Biochemist: The target is a bacterial P27-family phage terminase small subunit, possibly just one domain of it.

Target sequence: MNDIPTFNPEEIDAVDLPDGAVLYGTDMPTPSDYLSAKQRNGIPLGADEIYKETWGWLKQRNCETLVNSRLLESYSQAFTRYIQCEKAISQFGLLGKHPTSGGVIASPFVQMSNQFQKTANLLWYEIYDIVKENCTEVYEDYGEDMMENF

Starting binder: SLLDSEKDYEALKFSFEFADLLMYFYMGQDEGITLDEFKDEFEDLIDEYGFKDKDFLDDVIDYIEDNGVEDFIEEYLENKVDDFLEELKDSMKN

Structure prediction before any mutation:
């Protein structure tokens, strides 16, 4: 069970998450409209995609009914807000200008990014603890140390 | 745990929407919102969540008007999101 994924946006998308379309199924709880809300600039936030991918990860491990939808929703939001802040840092840099005074300030997105990353990690480890205590299999094709933990 | 109660869940949701307001106000003239738009949307957000005791939220608005949003953002970030969420939960109806 030591191979349970940790919070890493690229790792979640590329390595540990199954194809969401394969795992959505008819039994996935519908995420609230809040997750697919548009940002102020009209671009979709995208938290619903993280929700679907995380639910699929849980489904693969037979834990999807043990994690309530509010925990999944909150994790998905916190993770997406972290990414949103990182995009703003990429656009504006680590130092910025105050919108009214024009003086040099530290970018507030750096500290917001740290706070959302902390929140996402705390919520992820709540999900992870449920999986760690209840997972019957991690991957069907490995059949190794994880089968021995039954 | 961040989600022990309904108030915890609602406060966290509020904090995500409030972060959007701060982000777009910081972006300012080019891509963001004006101070007047920020105040209006903040008051709408407060009303959406149904706060009964508005003294804390009025103090936040007064602080922003007196000191500016940059000082508020620094205070908010120095107090950490968790501390802000606790104060917010104390002001909620639920």
């Amino acid at each position: 069970m030591n191979d349970i994924p940790t919070f890493n946006p690229e790792e979640i998308d590329a390595v540990d998450l199954p194809d969401g379309a394969v795992l959505y199924g008819t039994d996935m709880p519908t995420p609230s409209d809040y997750l697919s809300a548009k940002q102020r600039n009209g671009i979709p936030l995208g938290a619903d995609e993280i929700y679907k991918e995380t639910w699929g990860w849980l489904k693969q491990r037979n834990c999807e009914t043990l994690v309530n939808s509010r925990l999944l929703e909150s994790y998905s939001q916190a993770f997406t807000r972290y990414i949103q802040c990182e995009k703003a840092i990429s656009q504006f840099g680590l130092l910025g200008k105050h919108p009214t005074s024009g003086g040099v300030i530290a970018s507030p997105f750096v500290q917001m990014s740290n706070q959302f990353q902390k929140t996402a990690n705390l919520l992820w480890y709540e999900i992870y603890d449920i999986v760690k205590e209840n997972c019957t299999e991690v991957y069907e094709d490995y059949g190794e140390d994880m089968m021995e933990n039954f | 745990s961040l989600l022990d109660s309904e108030k915890d869940y609602e406060a966290l949701k509020f904090s995500f929407e409030f972060a959007d307001l701060l982000m777009y106000f910081y972006m300012g003239q080019d891509e963001g919102i004006t101070l007047d738009e920020f105040k209006d949307e903040f008051e709408d957000l407060i009303d959406e969540y149904g706060f009964k005791d508005k003294d804390f939220l009025d103090d936040v608005i007064d602080y922003i008007e007196d000191n500016g949003v940059e000082d508020f953002i620094e205070e908010y970030l120095e107090n950490k999101v968790d501390d802000f969420l606790e104060e917010l939960k104390d002001s909620m109806k639920n």

Structural biologist: Every structure and binding outcome here is computed, with nothing measured.

Biochemist: Would Y9W, in the binder's first helix, be preferred over the starting design?

Structural biologist: No, the start is predicted to bind better. Tyrosine rests against the target's R70 and hydrogen-bonds to E73. Tryptophan is bulkier and lacks that hydroxyl, which may matter, but the candidate cannot be placed reliably.

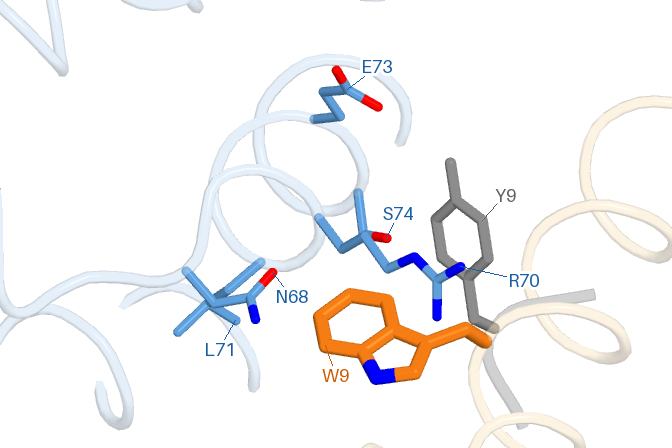
Y9W near the target's R70 and E73, with the old side chain gray, the new one orange and target residues blue. These views use one predicted model apiece and draw its polar contacts as dashes; some don't hold up in repeat predictions, and the text doesn't count them.

Biochemist: Does Y9K strengthen binding?

Structural biologist: No, predicted binding weakens sharply, again without a dependable pose. Lysine could in principle pair with the target's E73, but it probably suffers from having no ring and bringing positive charge near R70.

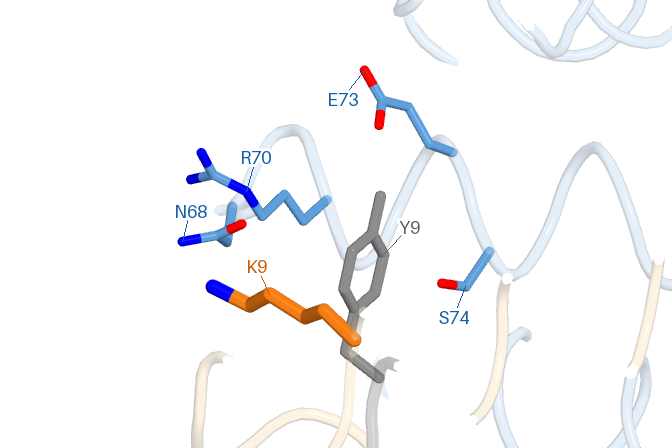
Y9K beside the target's R70, E73 and S74.

Biochemist: Is E6D, in the same helix, a gain or a loss?

Structural biologist: Seemingly a wash in the predictions. Both acids form a salt bridge with the target's R70, so the shorter reach appears sufficient. E6 stays.

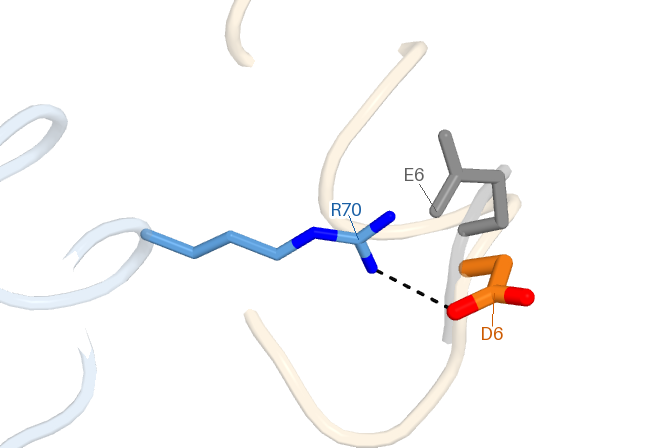
E6D with the target's R70.

Biochemist: Would F16Y engage the target better?

Structural biologist: No, the start is expected to bind better. Phenylalanine sits against the target's Q77, A78 and F116. A hydroxyl may be unwelcome in that largely nonpolar setting, though this candidate's placement is uncertain.

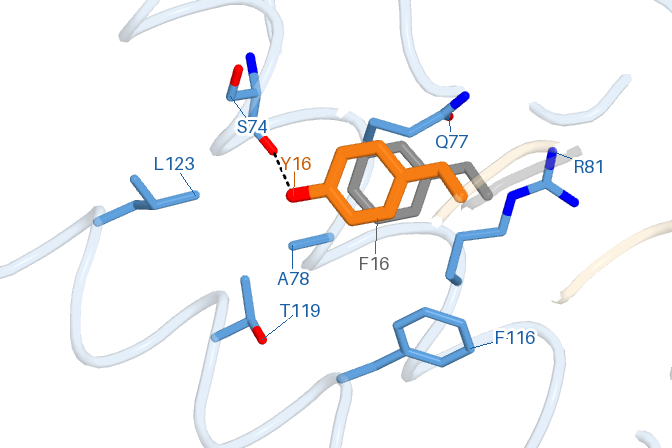
F16Y among the target's Q77, A78 and F116.

Biochemist: Does E17R bring stronger binding?

Structural biologist: No, computed binding about matches the start. Glutamate only grazes the target's Y34, while the longer arginine lies against it. That contact and small shifts elsewhere bring no net benefit, so E17 remains.

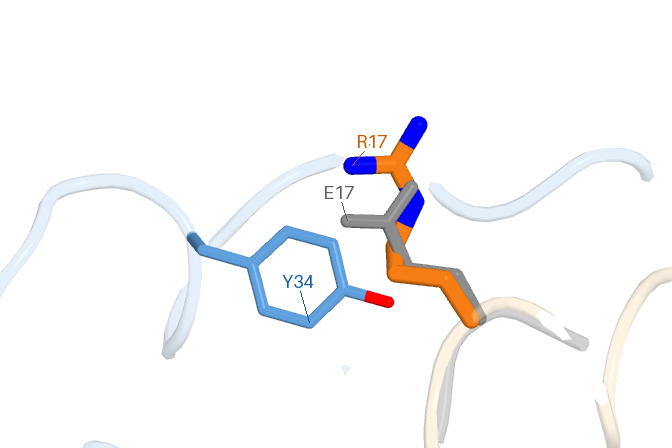
E17R next to the target's Y34.

Biochemist: Are E17D and Y26I together a gain or a loss?

Structural biologist: A predicted loss. E17 has little contact to give up, whereas Y26 covers the target's P99, I105, P108 and F109. A short, branched isoleucine might cover them poorly, but with paired edits and no trustworthy pose, I cannot assign blame.

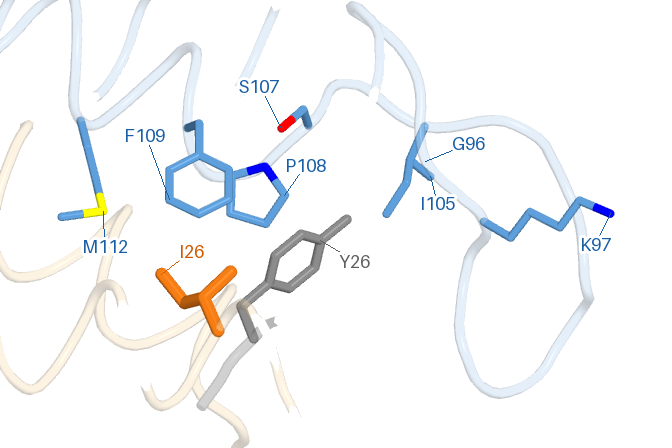
Y26I near the target's I105, P108 and F109.

Biochemist: Would Y24F be preferred?

Structural biologist: Yes, it is predicted to bind better and becomes the best design so far. Tyrosine touches the target's R40 and N41, hydrogen-bonding to the latter, while phenylalanine keeps only R40. Meanwhile, the binder's L21 picks up the target's R40, F16 reaches T119, and M23 trades Q84 for P108. The hydrogen bond looks dispensable, and removing it may let the helix settle better.

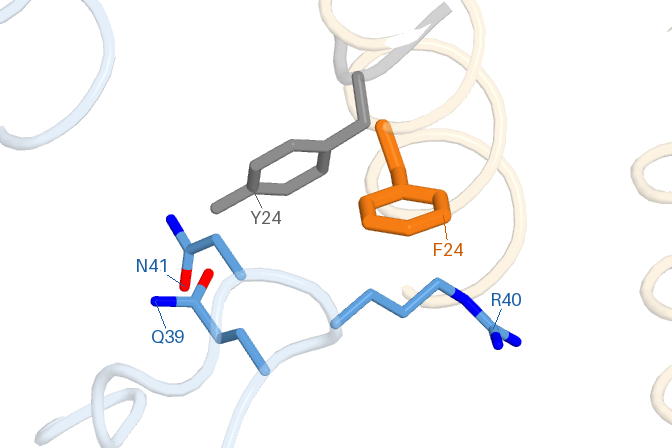
Y24F by the target's Q39, R40 and N41.

Biochemist: With F24 in place, does F16Y strengthen binding?

Structural biologist: No, modelled binding weakens again. Tyrosine keeps the target's Q77, A78 and F116, loses R81 and T119, and hydrogen-bonds to the backbone of S74. I infer that this bond does not repay the cost of burying a hydroxyl.

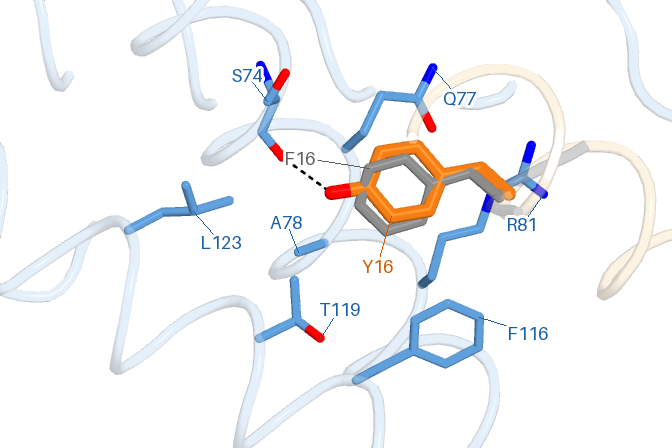
F16Y with the target's S74, Q77, A78 and F116.

Biochemist: Is Y9R with E78K a gain or a loss?

Structural biologist: A large predicted loss, with no reliable pose. The edits remove the tyrosine at the target's R70 and E73 and reverse the charge of a fourth-helix residue touching the target's Q111. The result fits the earlier losses at position 9, but E78K could contribute too.

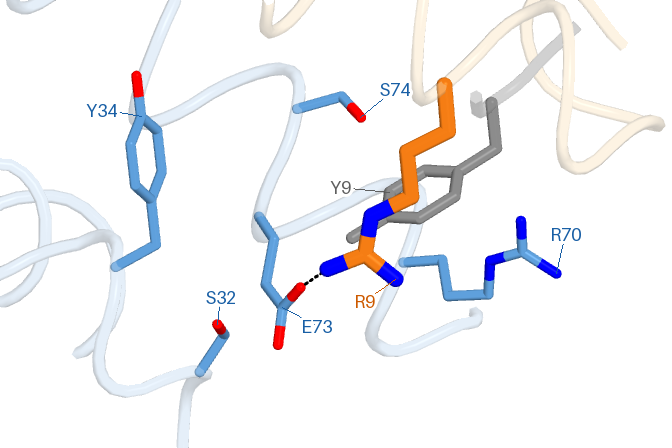
Y9R near the target's Y34, R70 and E73.

Biochemist: Would L77Y, in the fourth helix, be preferred over the best design so far?

Structural biologist: Yes, it is predicted to bind far better, and it carries forward. Leucine here contacts only the target's M112, while tyrosine spans Q111, M112 and Q115. A broad ring with a polar tip plausibly suits a methionine flanked by glutamines. The binder's E17 and D20 also gain hydrogen bonds with the target's R40, although F16 and M23 give up some packing.

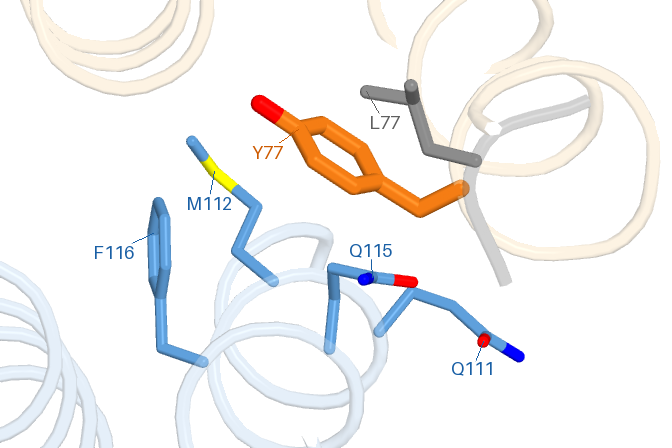
L77Y against the target's Q111, M112 and Q115.

Biochemist: Do L2M and V81Y together bring stronger binding?

Structural biologist: Yes, stronger binding is predicted, and both are kept. Near the binder's N-terminus, methionine retains leucine's contacts with the target's L122, L123 and E126 and adds T119. In the fourth helix, tyrosine meets the target's Q115, as valine does. Either larger side chain could improve coverage, but their effects cannot be separated.

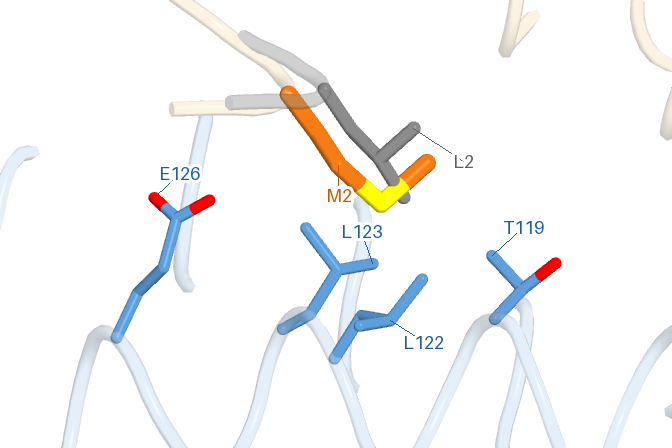
L2M alongside the target's T119, L122, L123 and E126.

Biochemist: Is K13F with E41D a gain or a loss?

Structural biologist: A heavy loss, by the predictions. Lysine lies against the target's Y34, whereas phenylalanine turns to R70 and S74. In the second helix, aspartate preserves glutamate's salt bridge to the target's R40. The binder shifts, losing Y9's hydrogen bond to the target's E73 and some N-terminal packing. Crowding by the new ring is plausible, but neither edit is tested alone.

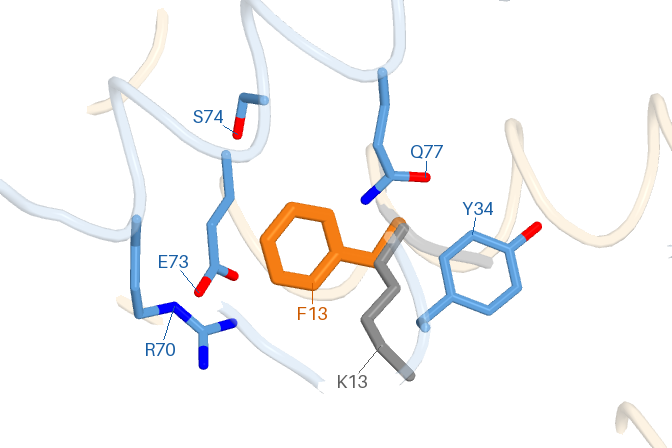
K13F among the target's Y34, R70 and S74.

Biochemist: Would L3I be preferred?

Structural biologist: No, neither version is expected to bind better, so L3 stays. In the N-terminal loop, leucine touches the target's L71 and L123. Isoleucine keeps L71 and exchanges L123 for R70 and S74, apparently an even trade.

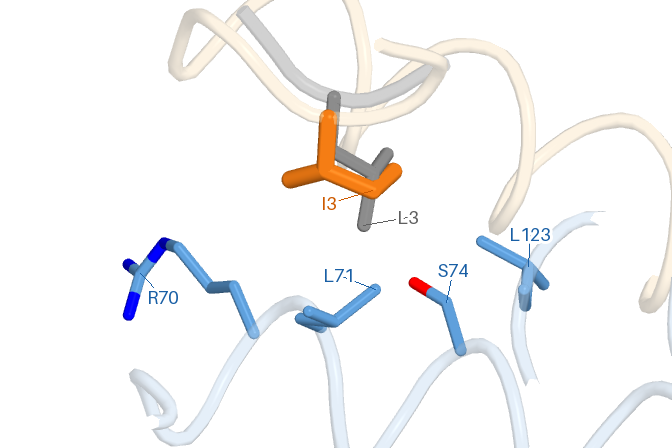
L3I near the target's R70, L71, S74 and L123.

Biochemist: Do E6F and L12E strengthen binding?

Structural biologist: No, computed binding falls steeply. F6 touches the target's R70 but cannot form glutamate's salt bridge. L12 only brushes the target's S74, T119 and L123, and E12 hydrogen-bonds to S74 while bringing charge near that partly nonpolar patch. The binder's S1 and M2 lose contacts as well. Either edit could be responsible.

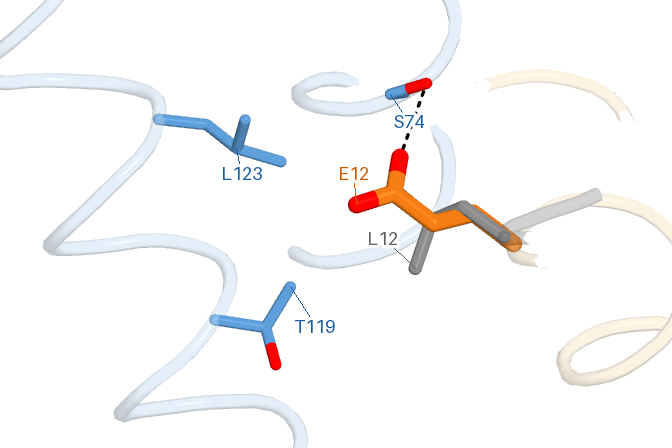
L12E by the target's S74, T119 and L123.

Biochemist: Is F16L with Y26R a gain or a loss?

Structural biologist: Seemingly neither in the predictions, and they are not adopted. Leucine keeps phenylalanine's contacts with the target's Q77, A78 and F116 and adds R81. Arginine gives up tyrosine's packing on the target's P108 and F109, only skimming P108. Neither ring seems indispensable, though one edit could be offsetting the other.

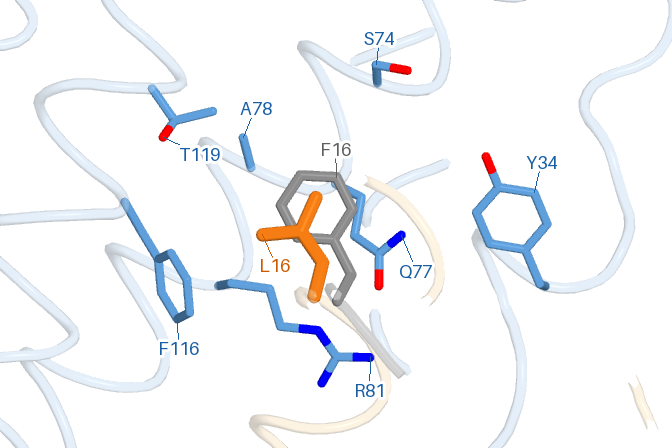
F16L among the target's Q77, A78, R81 and F116.

Biochemist: Which design comes out best overall?

Structural biologist: The one carrying L2M, Y24F, L77Y and V81Y. It is predicted to bind far better than the start, with a confidently modelled interface.

Final binder: SMLDSEKDYEALKFSFEFADLLMFFYMGQDEGITLDEFKDEFEDLIDEYGFKDKDFLDDVIDYIEDNGVEDFIEEYYENKYDDFLEELKDSMKN

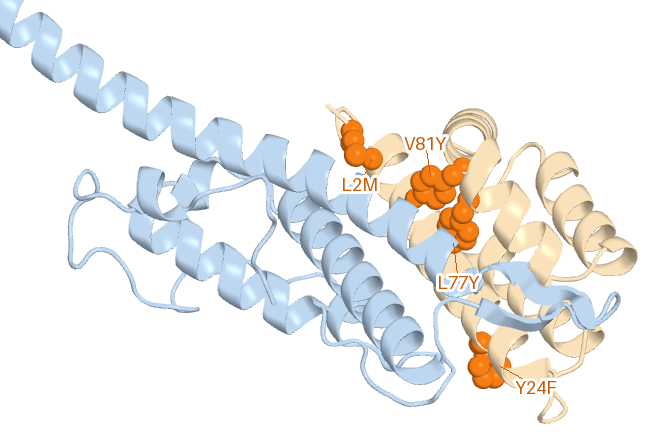
The final complex, with the target pale blue, the binder pale orange and side chains that differ from the start as orange spheres.

Biochemist: What does this target want from a binder?

Structural biologist: The predictions favor nonpolar packing along the first helix, bordered by acids that meet the target's arginines. Position 16 suits phenylalanine, or perhaps leucine, against the target's A78 and F116, with A19, M23 and M27 extending the contact toward F109 and F92. Position 24 prefers phenylalanine beside the target's R40. Binder E6 pairs with the target's R70, D20 with R40 and R81, and E41 with R40.

They also favor tyrosine at position 9, facing the target's R70 and E73, and at 77, across Q111, M112 and Q115. Hydrophobic residues at 2 and 3 cover the target's L71, L122 and L123, while support for M2 and Y81 applies only to the pair.

Avoid replacing Y9 with tryptophan or a basic residue, or adding a hydroxyl at 16 or 24. The combinations K13F with E41D, E6F with L12E, and E17D with Y26I are also predicted to weaken binding, though the responsible edit in each is unresolved.